# A nanobody against a bacterial carboxymuconolactone decarboxylase-like protein

The starting design was a 116-residue nanobody that lay across a largely helical face of its target, a bacterial protein containing a carboxymuconolactone decarboxylase-like domain. All structures and outcomes described here were computed predictions, not laboratory measurements.

Target sequence (possibly a single domain): MANEEEDKRVRDYLDAMRKERGYLPASLAYAATKDIDFLEAYDKLYSASLSDGKAFPAKYRELVAAGILAFRGFDPAVYEHLKRALKLGATKQEALEAMEATIVAGGWPTLGAGLRALMRIEEEEKKEK

Starting nanobody: QVQLVESGGGLVQPRGSLRLSCAASGFTSSIHQMSWYRQAPGKEREMVSTIRKNDGTTNYSDSVKGRFTISRDNAKNTVYLHMNSLKPEDTAVYYCNAALGMFEPWGQGTQVTVSS

Predicted complex (target, then binder):
């Protein structure tokens, strides 16, 4: 009973991730099968930090996240968070300037990661996909 | 998974009123916040109003403060947007959105048209 209910939670979680993102990261699938409670707790923190705040809107919170990820050099995540910011109403100029703001503390490689993600988004829009 | 279904859009005259509904189903207990966004043709999508699930705290964009009210019915997992004093500038597709951790489900949208 409890194991069957937990298995359903895991399946539903992974199905939702696949449906929203179009893919399922192997590390998330592994974590879900081993500790779904941990992932659900992480999701609450994720929402509290990146959804619309009392003063700071989600579109700009996503840009802050993108800047941190750009410093880490993880291009796929930079791309995803910049796309979320744009879908939430950030402008391309705002996204560009947010990435530019990282250069003094983070160096050119940080800005470079942000620029590569913006270039990818622009190319995808030209293909109208 | 969470599914969001909007309803209540339509054509209305200036200074009129509408009530939009967004019904959520699925893993609704994990939702942190539900929101209304809108997008007019050729414009960026913009936040209209938010409501937090745990304490009901609301927030509004400046363009709608005093005219729109968001509310919730937790028993029905439904959020409402009461729109009063509608203006032609409010014409847009209105989308429901949920903050659900690494997920950000959106509804299909419902058209609101305020004739000039």
């Amino acid at each position: 009973m409890a194991n069957e209910e937990e298995d359903k939670r895991v399946r539903d979680y992974l199905d939702a991730m696949r449906k929203e993102r179009g893919y399922l990261p192997a590390s998330l699938a592994y974590a879900a099968t081993k500790d779904i409670d941990f992932l659900e707790a992480y999701d609450k923190l994720y929402s509290a930090s990146l959804s619309d705040g009392k003063a700071f809107p989600a579109k700009y919170r996503e840009l802050v996240a993108a800047g941190i990820l750009a410093f880490r050099g993880f291009d796929p995540a930079v791309y995803e968070h910049l796309k979320r910011a744009l879908k939430l109403g950030a402008t391309k100029q705002e996204a560009l300037e947010a990435m530019e703001a990282t250069i003094v503390a983070g160096g050119w490689p940080t800005l470079g990661a942000g620029l590569r993600a913006l270039m990818r988004i622009e190319e995808e829009e030209k293909k109208e996909k | 998974q969470v599914q969001l279904v909007e309803s209540g859009g339509g054509l209305v005259q200036p200074r009129g009123s509408l009530r939009l509904s967004c019904a959520a189903s699925g893993f609704t207990s994990s939702i942190h916040q539900m929101s209304w966004y809108r997008q007019a043709p050729g414009k960026e999508r913009e936040m209209v109003s938010t409501i937090r699930k745990n304490d009901g705290t609301t927030n509004y964009s400046d363009s709608v403060k005093g005219r729109f009210t968001i509310s919730r019915d937790n028993a029905k997992n439904t959020v409402y947007l009461h729109m009063n004093s509608l203006k032609p500038e409010d014409t847009a597709v209105y989308y429901c959105n949920a903050a659900l951790g690494m997920f950000e489900p959106w509804g299909q949208g419902t058209q609101v048209t305020v004739s000039s």

Residues were numbered sequentially along each chain, without an antibody numbering scheme. In the binder's CDR3, Met102 nestled among target Met17, Leu28, Tyr42 and Tyr46, Phe103 covered target Tyr13, Ala16, Met17 and Glu20, and Glu104 formed a salt bridge with target Arg84. Binder Gln33, Tyr37 and Asn59 hydrogen-bonded to the target loop at Asp52 and Gly53, while framework Trp106 rested on target Lys87 and Leu88. Each step applied edits to the best binder so far, termed the template.

1. The Phe27→Met and Phe103→Tyr edits sharply reduced predicted affinity for the target. No reliable pose emerged. Phe27 in CDR1 had only grazed target Asp12, whereas Phe103 had lain against target Ala16 and Met17. An added hydroxyl may have been poorly accommodated there, although neither edit was isolated.

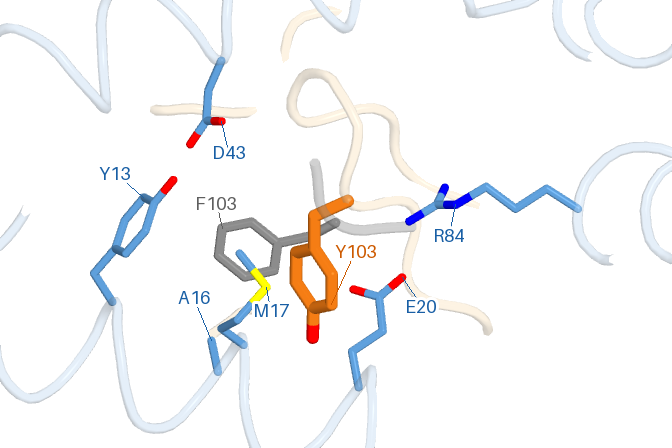
Phe103→Tyr, with the variant overlaid on the earlier pose near target Tyr13, Ala16, Met17 and Glu20 (old side chain gray, new orange, target residues blue). Dashes in these pictures mark polar contacts in a single prediction; the text goes by what most predictions agree on, which may be fewer bonds.

2. The outcome of Phe103→Leu and Glu104→Leu for modelled engagement of the target was an improvement, and both entered the template. Leu103 kept target Ala16, Met17 and Glu20 but released Tyr13. Leu104 gave up the salt bridge and a backbone hydrogen bond to target Glu20, and lay against target Arg84 and Leu88. Compact hydrocarbon side chains apparently suited this surface, with the arginine's aliphatic stem plausibly serving as a nonpolar partner.

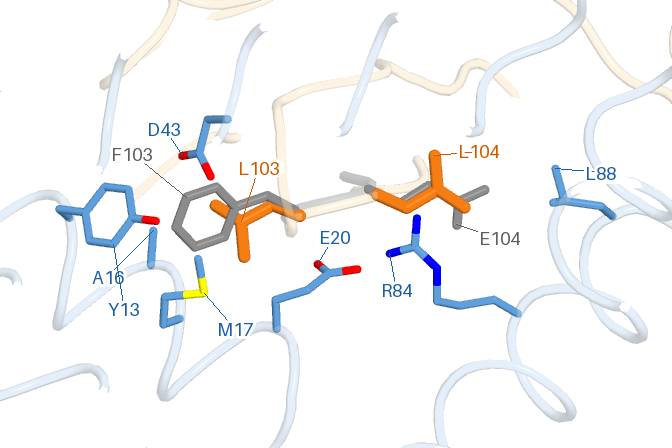
Phe103→Leu and Glu104→Leu beside target Ala16, Met17, Glu20, Arg84 and Leu88.

3. Relative to the template, His32→Gln and Thr50→Arg weakened the predicted association and were discarded. In CDR1, Gln32 retained target Ser47 but exchanged Ala48 for Lys44. In CDR2, Arg50 added a salt bridge to target Asp52. That charge pair may not have repaid the cost of confining a long arginine or of losing the histidine ring.

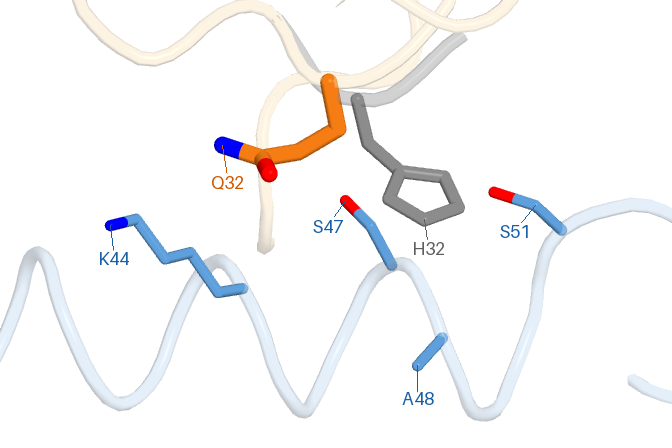
His32→Gln near target Lys44, Ser47 and Ala48.

4. Phe27→Met and Ser35→Thr left computed binding essentially as it was, and the template stood. Met27 kept the template's contact with target Tyr13 and added Asp12, while Thr35, like serine, merely brushed target Asp52. This tolerance of Met27 pointed to Tyr103 as the likelier cause of the loss in step 1.

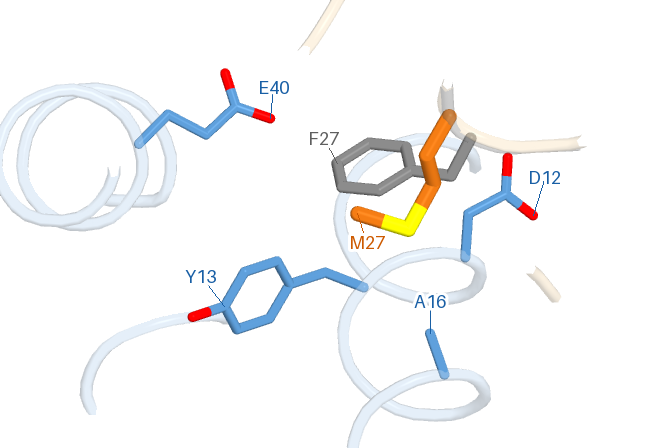
Phe27→Met beside target Asp12, Tyr13 and Ala16.

5. The Met102→Glu and Leu103→Arg pair greatly lowered expected affinity and was rejected. Glu102 formed a salt bridge with target Arg21, and Arg103 another with target Asp43, but position 102 no longer reached target Leu28 or Leu39. Placing charges in a largely hydrophobic patch probably cost more in lost hydration and packing than the bridges returned.

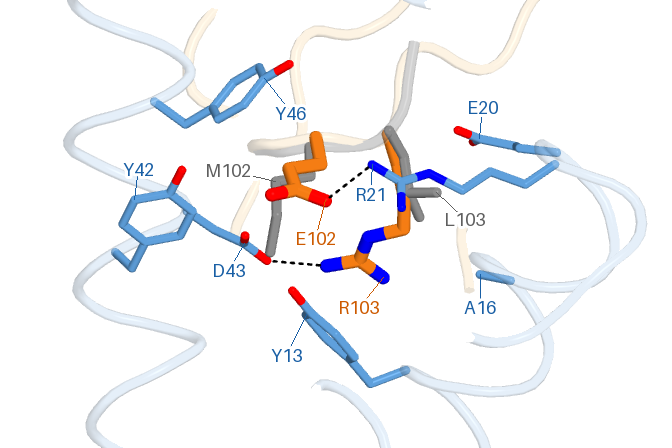
Met102→Glu and Leu103→Arg among target Arg21, Tyr42, Asp43 and Tyr46.

6. For Phe27→Tyr, Ser35→Gln and Thr50→Ile, the predicted outcome was no real change, so none was retained. Tyr27 extended from target Tyr13 to Asp12 and Ala16, and its hydroxyl bonded to Glu40. Gln35 found no stable partner, and Ile50 leaned on target Asp52 as threonine had. Additional contacts at position 27 again brought no net benefit.

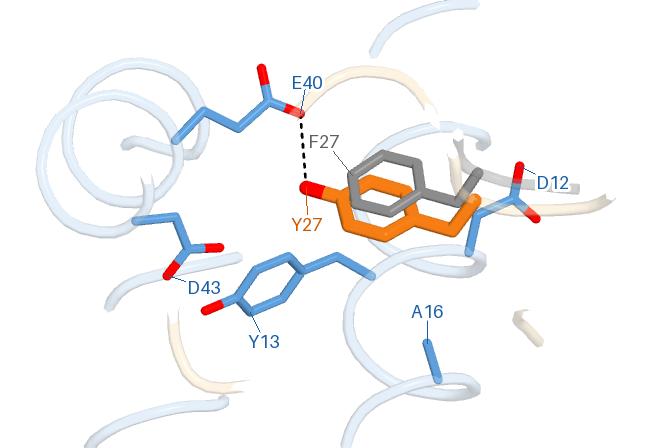
Phe27→Tyr near target Asp12, Tyr13, Ala16 and Glu40.

7. Compared with the template, Phe27→Ile and Gly101→Tyr weakened the modelled association and were dropped. Ile27 touched target Asp12 instead of Tyr13. Tyr101 spread over target Asp12, Tyr13 and Ala16, and its backbone hydrogen bond moved from Ser47 to Asp43. Binder Met102 lost target Met17 and binder Leu104 lost target Arg84, suggesting that the new ring had displaced CDR3.

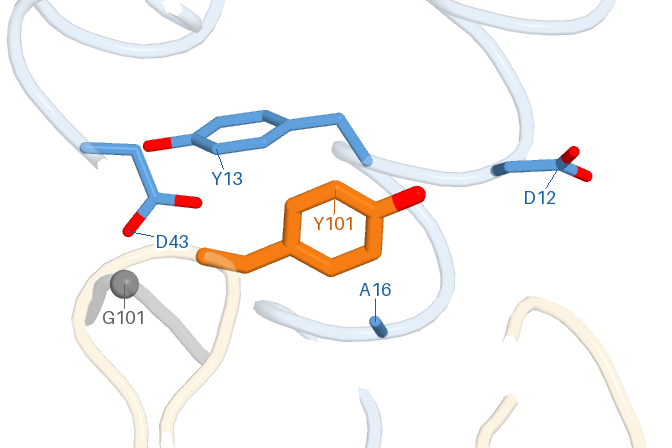
Gly101→Tyr near target Asp12, Tyr13, Ala16 and Asp43, with the old binder overlaid on the new pose.

8. Met102→Tyr and Pro105→Tyr in CDR3 severely weakened predicted binding, leaving the template unchanged. Tyr102 retained target Met17 and Tyr46 and met Arg21, but lost Leu28, Leu39 and Tyr42. Tyr105 reached target Ala16, where proline had only skimmed Glu20. A rigid ring seemed unable to follow flexible methionine into the recess, though removing proline could also have contributed.

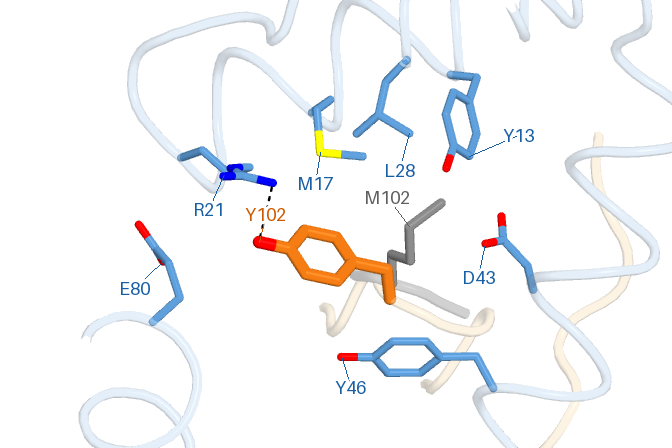
Met102→Tyr among target Met17, Arg21, Leu28 and Tyr46.

9. The His32→Leu, Gln33→Tyr and Gly101→Trp edits markedly reduced computed affinity and were set aside. The complex had no dependable pose. His32 and the Gly101 backbone had both engaged target Ser47, with Gln33 lightly touching Ser51 and Asp52. Tryptophan may have crowded that helix, but the three effects could not be separated.

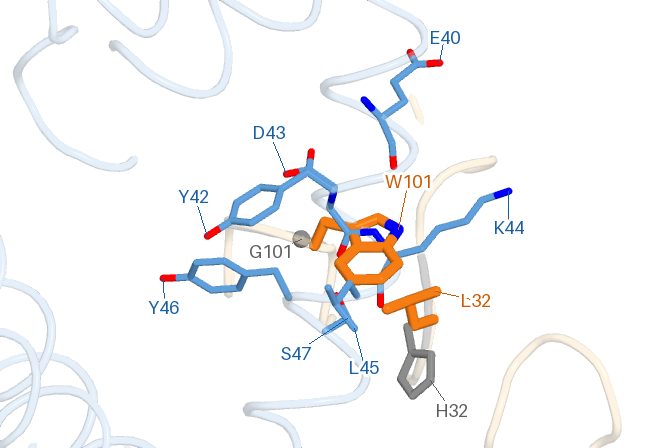
Gly101→Trp and His32→Leu near target Asp43, Tyr46 and Ser47, with the variant overlaid on the earlier pose.

10. With Ser30→Arg and Thr57→Tyr, predicted engagement improved, and both were carried forward. Neither original residue had held a consistent contact. Arg30 in CDR1 now lay against target Tyr13 and formed a salt bridge with Asp43, while Tyr57 in CDR2 rested on target Lys54. The longer side chains presumably extended the interface at its edges without disturbing CDR3.

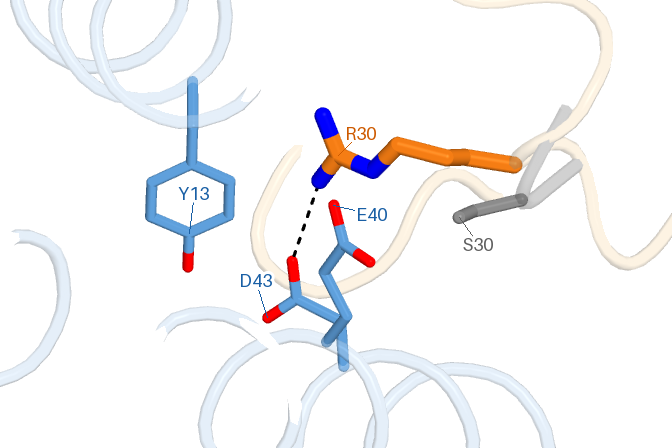
Ser30→Arg beside target Tyr13, Glu40 and Asp43.

11. Against the new template, Gln33→Lys, Ser35→Tyr and Leu103→Lys greatly weakened the expected association and were not kept. No trustworthy pose remained. Gln33 had bonded to the backbone of target Asp52, which Ser35 grazed, and Leu103 had covered target Ala16 and Met17. Either new charge, or the bulk at position 35, could have been responsible.

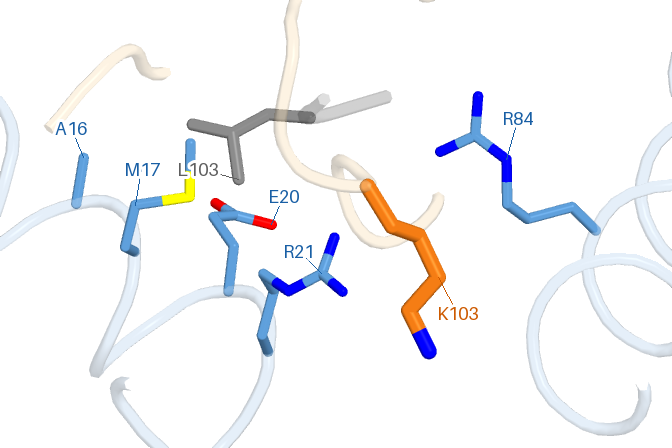
Leu103→Lys near target Ala16, Met17, Glu20 and Arg21, with the variant overlaid on the earlier pose.

12. Tyr57→Trp and Gly101→Lys strongly impaired modelled binding and were rejected. Trp57 kept target Lys54 and added Gly53. The pose shifted, with Lys101 trading its backbone bond to target Ser47 for one to Tyr46 and approaching target Arg21. Repulsion between these positive charges, together with the loss of glycine's compactness, offered a likely explanation.

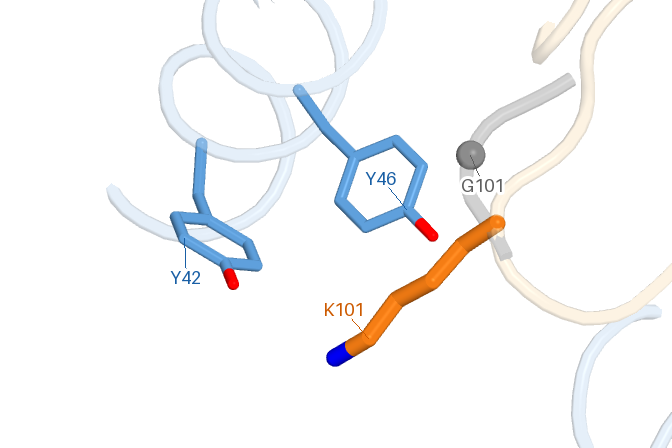
Gly101→Lys near target Tyr42 and Tyr46, with the old binder overlaid on the new pose.

13. The Phe27→Asn, Asn54→Glu and Ala99→Arg edits enhanced predicted affinity, and all three joined the template. Asn27 relinquished target Asp12, Tyr13 and Ala16, and binder position 54 remained out of steady contact. Where Ala99 in CDR3 had scarcely reached the target, Arg99 lay along target Ser47 and Leu50, bonded to the Leu50 backbone and formed a salt bridge with Glu62. It was thus the probable source of the gain, despite the nearby positive charge of target Arg84.

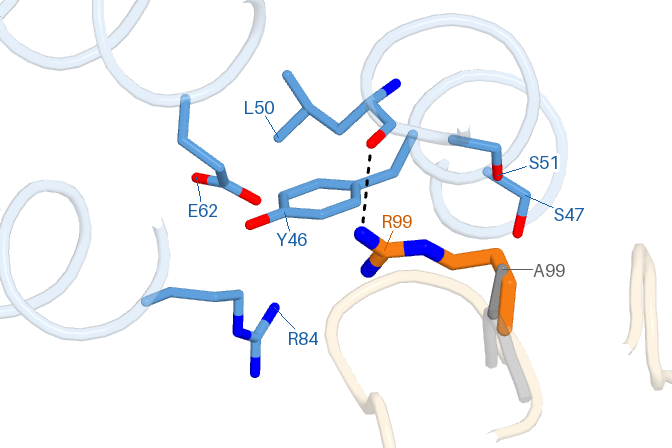
Ala99→Arg among target Ser47, Leu50, Glu62 and Arg84.

14. The computed outcome of Tyr57→Asp, Arg99→Gln and Leu100→Tyr was a loss, and the template was retained. Gln99 preserved the bond to target Leu50 and touched Ser51, but lacked the Glu62 salt bridge. Asp57 hardly reached target Lys54 despite its complementary charge, and Tyr100, like leucine, only grazed target Ser47. Reach appeared to matter at both 57 and 99, although the loss could not be apportioned.

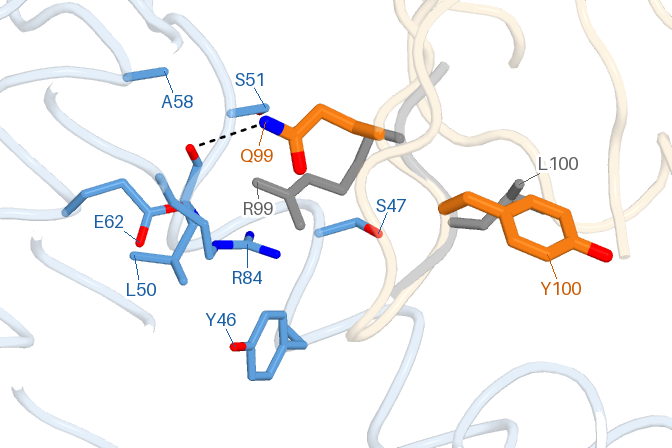
Arg99→Gln and Leu100→Tyr near target Ser47, Leu50, Ser51 and Glu62.

15. Relative to the template, Ser35→Arg, Gly101→Asn and Pro105→Ile drastically weakened the predicted association and were abandoned. No pose could be assigned with confidence. Ser35 and Pro105 had been marginal to target Asp52 and Glu20, respectively, whereas Gly101 had bonded to target Ser47. The result fitted a preference for glycine there, though Arg35 or Ile105 might also have interfered.

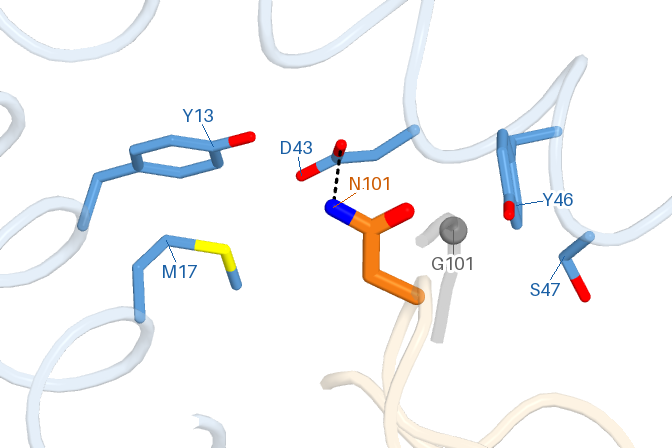
Gly101→Asn near target Asp43, Tyr46 and Ser47.

16. Asn97→Gln and Leu100→Tyr in CDR3 weakened expected binding and were discarded. Before and after the edits, these positions made only slight contact with target Leu88 and Ser47, respectively, so the contacts did not explain the loss. Its recurrence with Tyr100 suggested that this residue might also have contributed in step 14.

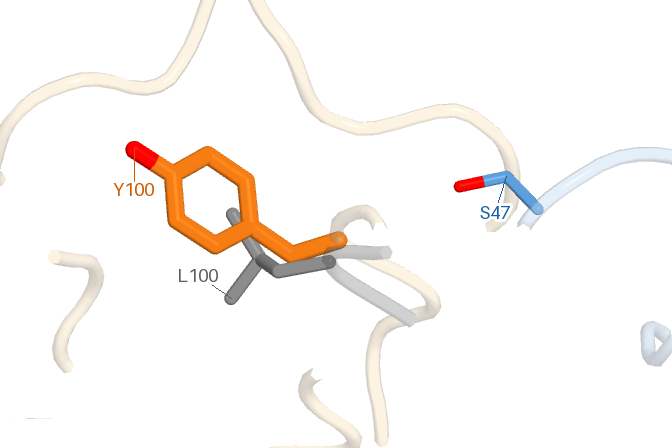
Leu100→Tyr beside target Ser47.

17. The Ser35→Met, Tyr57→Trp and Pro105→Leu edits were roughly neutral for predicted affinity and were not adopted. Met35 still only brushed target Asp52, Trp57 added target Gly53 to Lys54, and Leu105 settled against target Glu20. Binder Leu104 meanwhile lost a backbone bond to Glu20, so gains and losses may have cancelled. The tolerance of Trp57 implicated Lys101 in step 12.

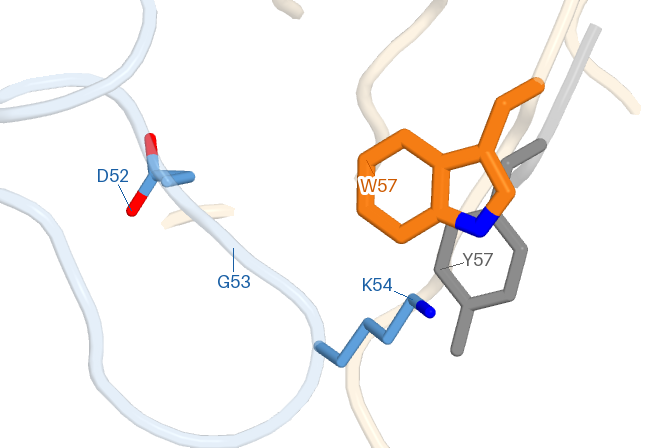
Tyr57→Trp beside target Asp52, Gly53 and Lys54.

The best design was the template from step 13, which had a confidently modelled interface and was predicted to bind far better than the start. It carried Phe27→Asn, Ser30→Arg, Asn54→Glu, Thr57→Tyr, Ala99→Arg, Phe103→Leu and Glu104→Leu.

Final nanobody: QVQLVESGGGLVQPRGSLRLSCAASGNTSRIHQMSWYRQAPGKEREMVSTIRKEDGYTNYSDSVKGRFTISRDNAKNTVYLHMNSLKPEDTAVYYCNARLGMLLPWGQGTQVTVSS

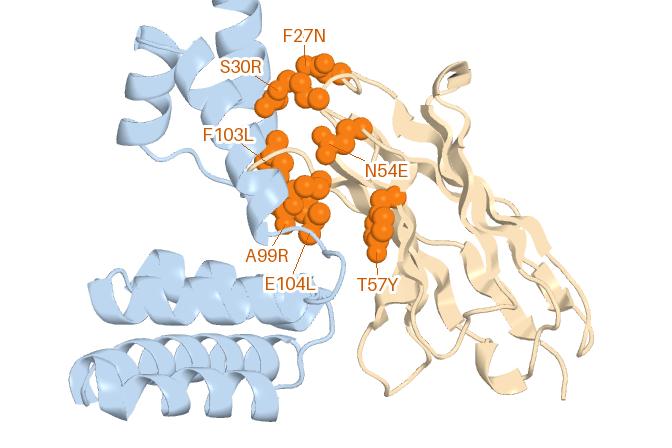
The final complex, with the target pale blue, the binder pale orange and side chains differing from the start as orange spheres.

The predictions favored a compact, hydrophobic CDR3 tip: flexible Met102 among target Met17, Leu28, Tyr42 and Tyr46, Leu103 over target Ala16 and Met17, and Leu104 against target Arg84 and Leu88. Around it, they favored arginines at binder positions 30 and 99, reaching target Asp43 and Glu62, and an aromatic ring at 57 against target Lys54. Binder His32, Gln33, Tyr37, Asn59 and Trp106 were retained as supporting contacts, while position 27 seemed permissive.

Although edits were never tested singly, the predictions argued against replacing binder Gly101, placing charges or tyrosine at 102 or 103, and introducing tyrosine at 100 or tyrosine or arginine at 35. New salt bridges accompanied gains when they grew from underused positions, but did not compensate for edits that disturbed the hydrophobic tip.